The target is a glutaredoxin family protein from Gracilibacillus thailandensis. Its site is made mostly of loops and helices, and the binder is a nanobody, numbered sequentially along its chain.

Target sequence: MKGENVMKQVILYSSDHCIFCVKMKEWLKQNQISYIDKNLKKREYSQELKQYNAVGIPFILIIDNKTNDKKIVQGFQPDLVKKYLND

Starting nanobody: QVQLQESGGGLVQAGGSLRLSCAASGNISDFFAMGWYRQAPGKEREFVASITIFGNTDYADSVKGRFTISRDNAKNTVYLQMNSLKPEDTAVYYCAVAGGMFGRSESAYDYWGQGTQVTVSS

The predicted pose of the binder on its target:
Amino acid sequence: MKGENVMKQVILYSSDHCIFCVKMKEWLKQNQISYIDKNLKKREYSQELKQYNAVGIPFILIIDNKTNDKKIVQGFQPDLVKKYLND
Amino acid sequence: QVQLQESGGGLVQAGGSLRLSCAASGNISDFFAMGWYRQAPGKEREFVASITIFGNTDYADSVKGRFTISRDNAKNTVYLQMNSLKPEDTAVYYCAVAGGMFGRSESAYDYWGQGTQVTVSS
């Protein structure tokens, strides 16, 4: 069986010109949180984010793999990310 | 580095109109939001208007209904149409771009233009 138990999926929408996106990536790395980076250079990711009516990036989508429940964090809010990962 | 250049300022009579332009050296589609701020002599710089890459807009109450922010991605330019101008609108107007945040806080905006003077005479 696999050596890890992944309960949540983390998706980060980001851009290269976003200072707080860089800080969020650093924080996620330091806390050993795996994530999928969706850079807004790609039109498909920009269109995904538009459908959420986003008001900022870094935009983090946390999906509970068991229930498919979704939590959203907009902006650099690592304490809220940590809270949603522990729920 | 992104460079921003405002134009379209000048002297106008109260009740008149001006259209400000902000040309960017980088691709404006790479920024989450663009905005306009203004600073009158002896006052703190204040939010005027902003627009996101998705077209969502925000306006200060003092300009709502009179000012319209818009963008032209093909020309890499953001505009501020100012109608029904009042002497209280007299200020230096600054264009700014934000890499990540949509909102009114100046701290969300990473790059700023040099400003263009708007003077509204009574």

All structures and outcomes here are computed predictions, and no binding has been measured.

## Step 1

What does Gly99Asp + Gly100Met do in the nanobody's CDR3? The calculation disfavors it relative to the start. Neither design settles into a reliable pose, so contacts cannot explain the difference, and the start remains the best design so far.

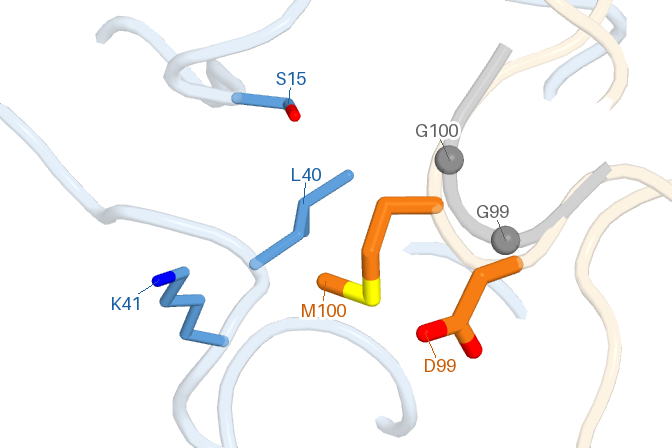
Gly99Asp + Gly100Met near target Ser15, Leu40 and Lys41, with the old binder laid onto the new pose; old side chains are gray, new ones orange and target residues blue. Dashes in these pictures mark polar contacts in a single prediction; the discussion ignores those that don't recur across predictions.

## Step 2

How does Asn56Arg + Gly99Phe fare? It is strongly favored, and a well-defined pose appears. In CDR2, Arg56 lies against target Asn53 and hydrogen bonds to its side chain and backbone. In CDR3, Phe99 rests on target His17 and Cys18. Either substitution or both could be responsible, and both are carried forward.

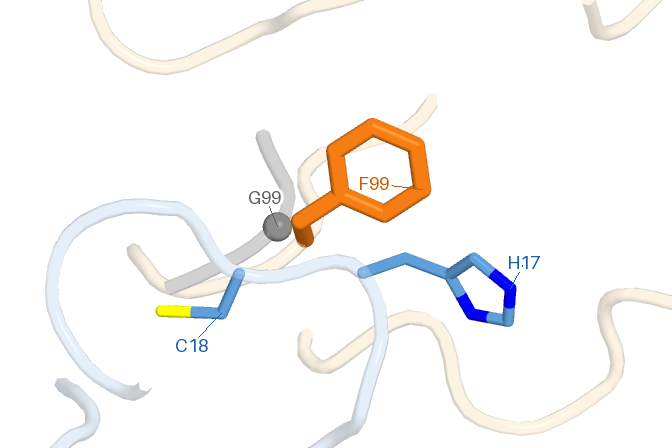
Gly99Phe with target His17 and Cys18.

## Step 3

What happens with Phe54His in CDR2? The calculation strongly disfavors it. Phe54 sits against target Gln47, Leu49, Lys50 and Ala54, whereas the histidine variant has no dependable pose. A smaller, more polar ring probably covers this partly nonpolar patch less well.

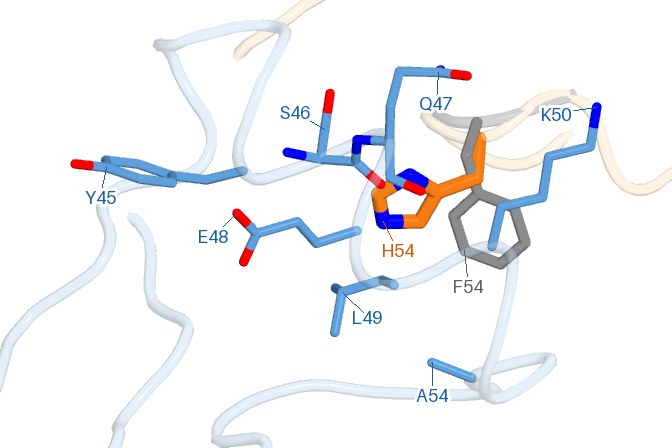
Phe54His laid onto the earlier pose, with target Gln47, Leu49, Lys50 and Ala54.

## Step 4

And Ile53Tyr + Gly100Trp? This pair is heavily disfavored. In the best design so far, CDR2's Ile53 touches target Ser46, and Gly100 makes a backbone-to-backbone hydrogen bond with target Ile57. The variant's placement is uncertain, perhaps because one or both large rings crowd the interface.

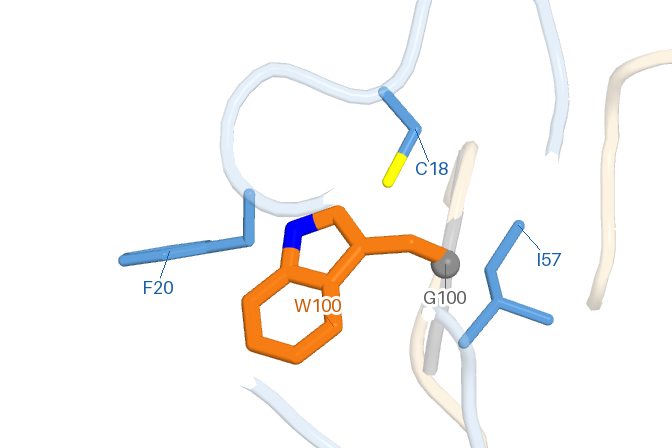
Gly100Trp with target Cys18, Phe20 and Ile57.

## Step 5

How does CDR1 respond to Ile28Val + Phe32Ala? The calculation disfavors this by a wide margin. Ile28 contacts target His17, and Phe32 spans the target loop from Ala54 to Ile57. Both substitutions remove nonpolar surface, which may be why no reliable pose remains.

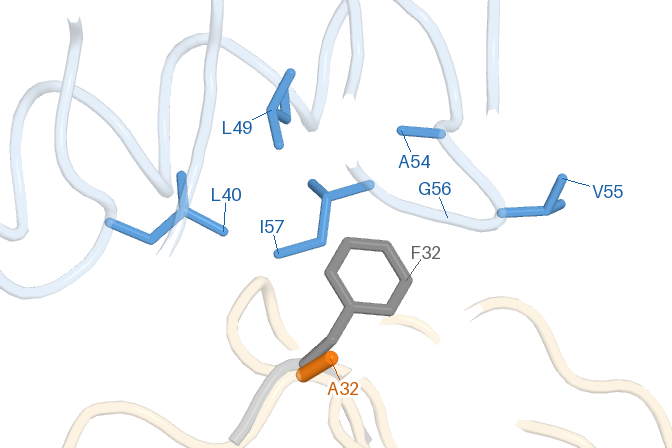
Phe32Ala laid onto the earlier pose, with target Ala54, Val55, Gly56 and Ile57.

## Step 6

What comes of Ile53Ser + Phe99Thr? It is strongly disfavored. Small polar side chains replace the hydrophobic ones that meet target Ser46, His17 and Cys18, and the pose becomes doubtful. Lost packing is a plausible cause, at either position.

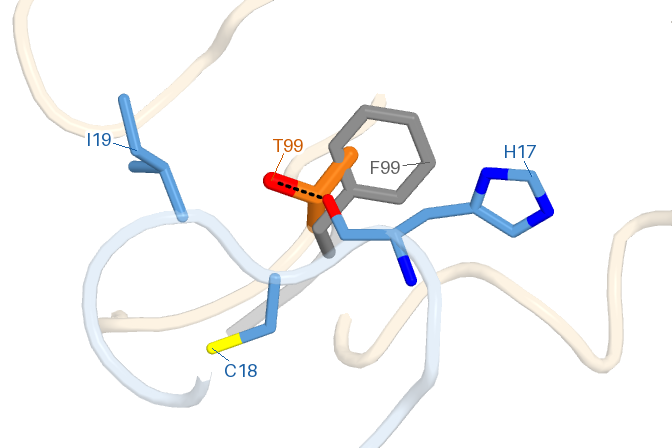
Phe99Thr with target His17, Cys18 and Ile19.

## Step 7

Where does Asp30Asn + Arg56Pro lead? To a design the calculation strongly disfavors. CDR1's Asp30 lies against target Ser15 and Lys41, and Arg56 bonds to target Asn53, but the variant has no settled position. Asparagine drops a charge, while proline cannot donate hydrogen bonds and may distort CDR2.

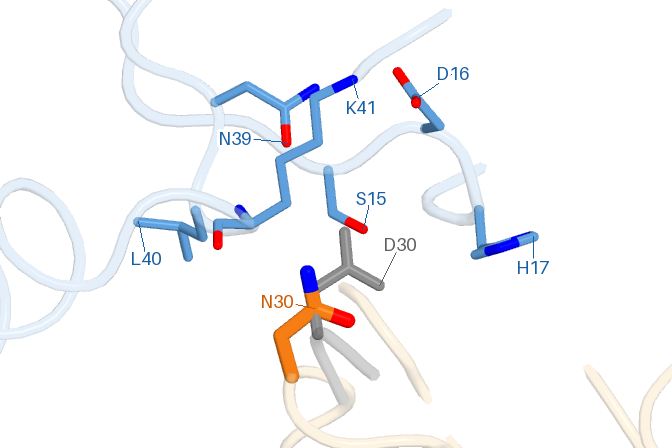
Asp30Asn with target Ser15, His17 and Lys41.

## Step 8

What about Phe99Leu + Gly100Pro? The pair is sharply disfavored, with no trustworthy pose. Leucine removes the ring that rests on target His17 and Cys18. Proline lacks an amide hydrogen and restricts the backbone, which could upset the bond to target Ile57.

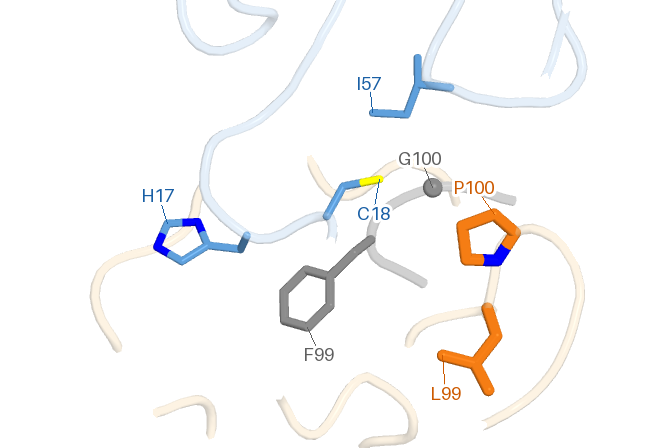
Phe99Leu + Gly100Pro laid onto the earlier pose, with target His17, Cys18 and Ile57.

## Step 9

How is Phe32Asn + Phe54Asp judged? It is heavily disfavored. Both rings touch target Ala54, with Phe32 extending toward target Ile57 and Phe54 toward target Leu49. Short polar groups probably cannot cover that surface, and the model no longer places the nanobody with confidence.

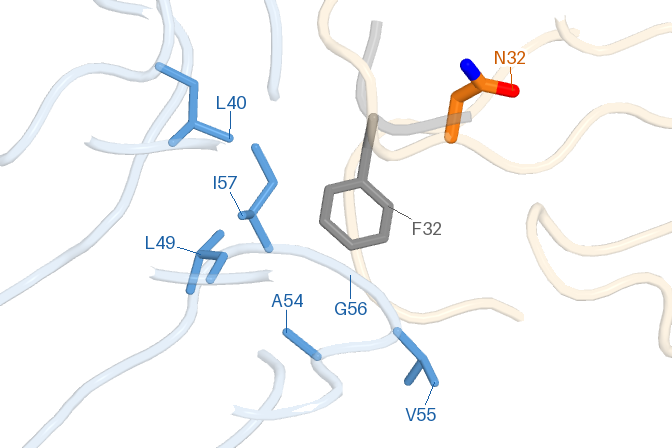
Phe32Asn with target Ala54, Val55, Gly56 and Ile57.

## Step 10

What does Phe54Tyr do? The calculation favors it, and it joins the best design so far. Tyr54 still lies against target Leu49, Lys50 and Ala54, and also reaches target Asn53. It hydrogen bonds to the backbone of target Ala54, presumably through its hydroxyl, and its own backbone bonds to target Gln47.

Binder Arg56 loses its packing and side-chain bond with target Asn53 but keeps the backbone bond. Retaining the ring while adding a polar anchor seems to outweigh that loss.

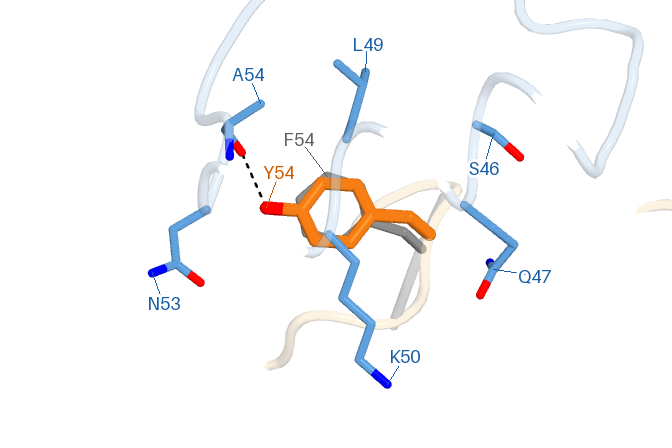
Phe54Tyr with target Gln47, Leu49, Lys50, Asn53 and Ala54.

## Step 11

What follows from Gly100Asp + Ala108Leu in CDR3? It is favored, and both substitutions are kept. Asp100 preserves the backbone bond to target Ile57 and adds packing on target Cys18 and Ile57. Position 108 has no lasting target contact before or after. The added packing may explain the gain, but an indirect effect of Leu108 cannot be excluded.

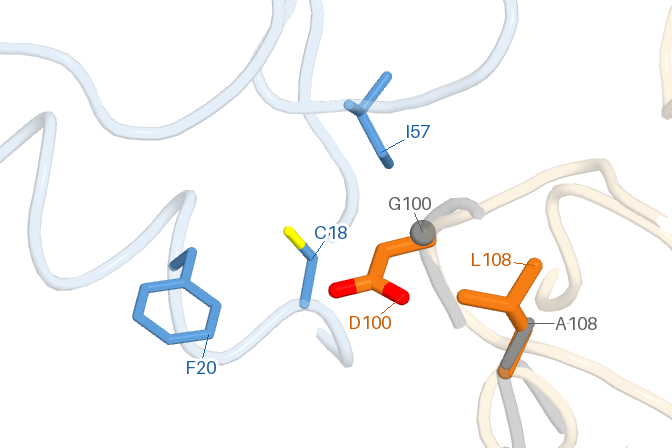
Gly100Asp + Ala108Leu with target Cys18, Phe20 and Ile57.

## Step 12

What is the effect of Tyr54Leu? The calculation strongly disfavors it. Leu54 touches target Ser46 and Leu49 and bonds through its backbone to target Lys50, but loses tyrosine's contacts with target Asn53 and Ala54.

Binder Phe32 also leaves target Ala54, binder Ile53 leaves target Ser46, and binder Asp30 comes close to the like-charged target Asp16. The ring appears to help hold the wider interface in position.

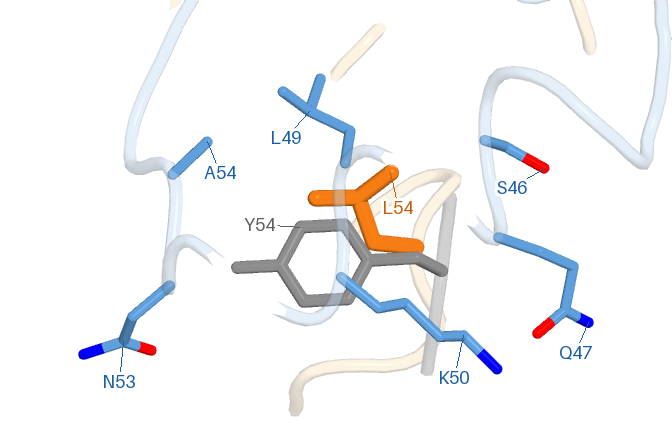
Tyr54Leu with target Ser46, Leu49, Lys50, Asn53 and Ala54.

## Step 13

And Tyr54Ile? It too is strongly disfavored, this time without a credible pose. Isoleucine has neither a flat ring to lay against target Leu49 and Lys50 nor a hydroxyl for target Ala54, suggesting that hydrophobicity alone is insufficient.

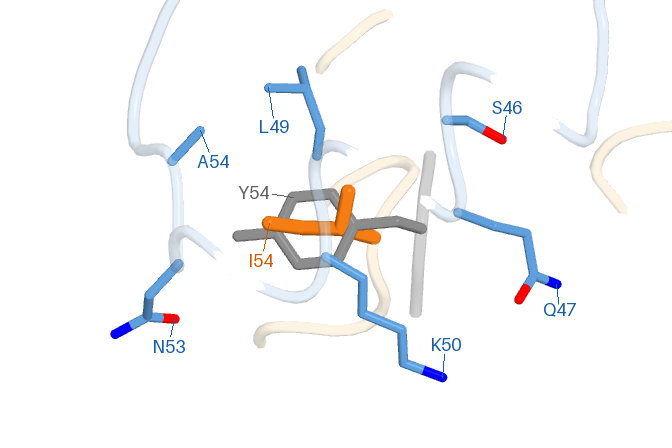
Tyr54Ile with target Leu49, Lys50, Asn53 and Ala54.

## Step 14

How does Ile53Trp + Asp100Thr turn out? It is disfavored by a large margin. Ile53 now nestles against target Leu40 and Ser46, whereas Trp53 only grazes Leu40. Thr100 keeps the bond and packing with target Ile57 but loses target Cys18. Binder Phe32 also leaves target Leu40, and Phe99 leaves target His17. This thinner packing probably explains the result.

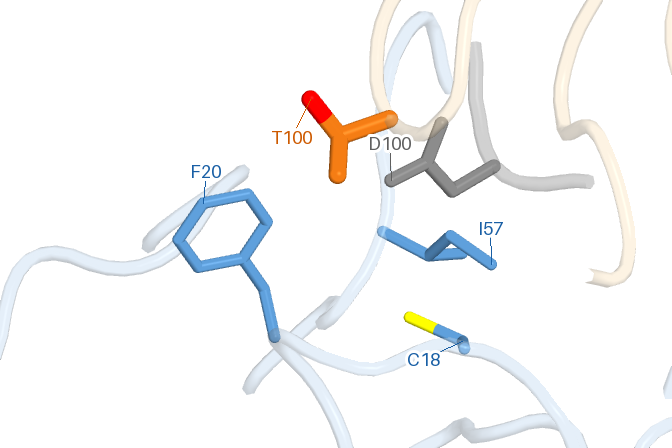
Asp100Thr with target Cys18, Phe20 and Ile57.

## Step 15

What happens with Tyr54Leu + Asp100Glu? The calculation heavily disfavors it. Leu54 reaches only target Ser46 and Leu49, binder Ile53 loses target Ser46, and binder Asp30 again approaches target Asp16.

Glu100 keeps the backbone bond to target Ile57, touches target Cys18 and Phe20, and hydrogen bonds to the backbone of target Ile19 and Phe20. These gains do not rescue the pair, but since Tyr54Leu alone is strongly disfavored, glutamate's own effect remains unknown.

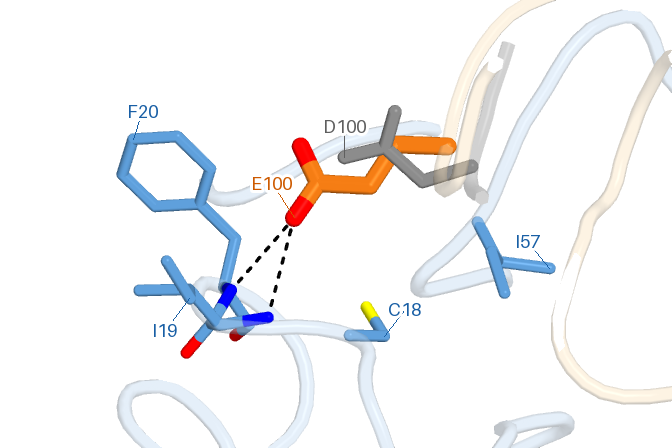
Asp100Glu with target Cys18, Ile19, Phe20 and Ile57.

## Step 16

What does Tyr54Trp + Asp100Ile bring? It is strongly disfavored and cannot be placed reliably. Tryptophan may be too large for tyrosine's spot by target Leu49 and Ala54, or branched isoleucine may fit poorly by target Cys18 and Ile57.

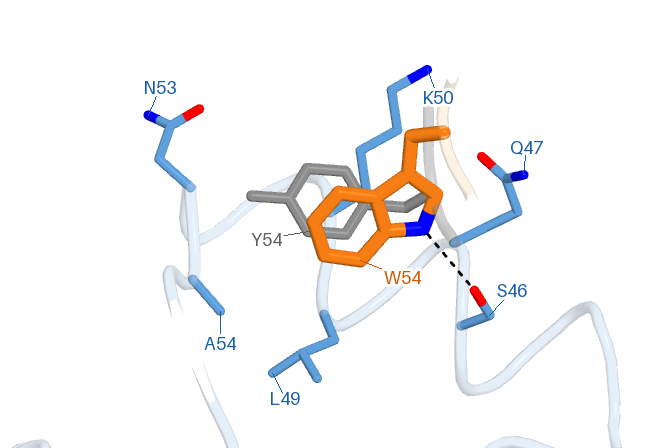
Tyr54Trp with target Leu49, Lys50, Asn53 and Ala54.

## The resulting design

The best design overall comes from step 11 and carries Phe54Tyr + Asn56Arg + Gly99Phe + Gly100Asp + Ala108Leu. It is strongly favored over the start, with a confidently predicted interface.

Final nanobody: QVQLQESGGGLVQAGGSLRLSCAASGNISDFFAMGWYRQAPGKEREFVASITIYGRTDYADSVKGRFTISRDNAKNTVYLQMNSLKPEDTAVYYCAVAFDMFGRSESLYDYWGQGTQVTVSS

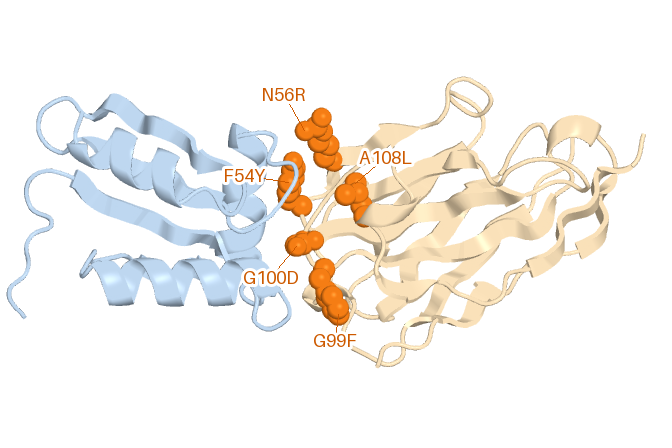
The whole final complex, with the target pale blue, the binder pale orange and side chains that differ from the start as orange spheres.

The predictions favor a six-membered aromatic ring at binder position 54, preferably tyrosine, which covers target Leu49, Lys50, Asn53 and Ala54 and bonds to the Ala54 backbone. This is the clearest preference, because single substitutions test it.

The other positions are supported by paired substitutions or contacts alone. The favored design has hydrophobic packing from Phe32 on target Leu40 and the Ala54 to Ile57 loop, from Ile53 on target Leu40 and Ser46, and from Phe99 on target His17, which binder Asp30 also touches. Long, polar Arg56 bonds to the backbone of target Asn53. In CDR3, compact Asp100 fits against target Cys18 and Ile57, and the backbones of Asp100 and Phe102 pair with those of target Ile57 and Val55, respectively.

The predictions argue against histidine, leucine or isoleucine at binder position 54. More tentatively, they discourage shrinking Phe32 or Phe99, placing large rings at 53, putting proline at 56 or 100, and bringing Asp30 close to target Asp16.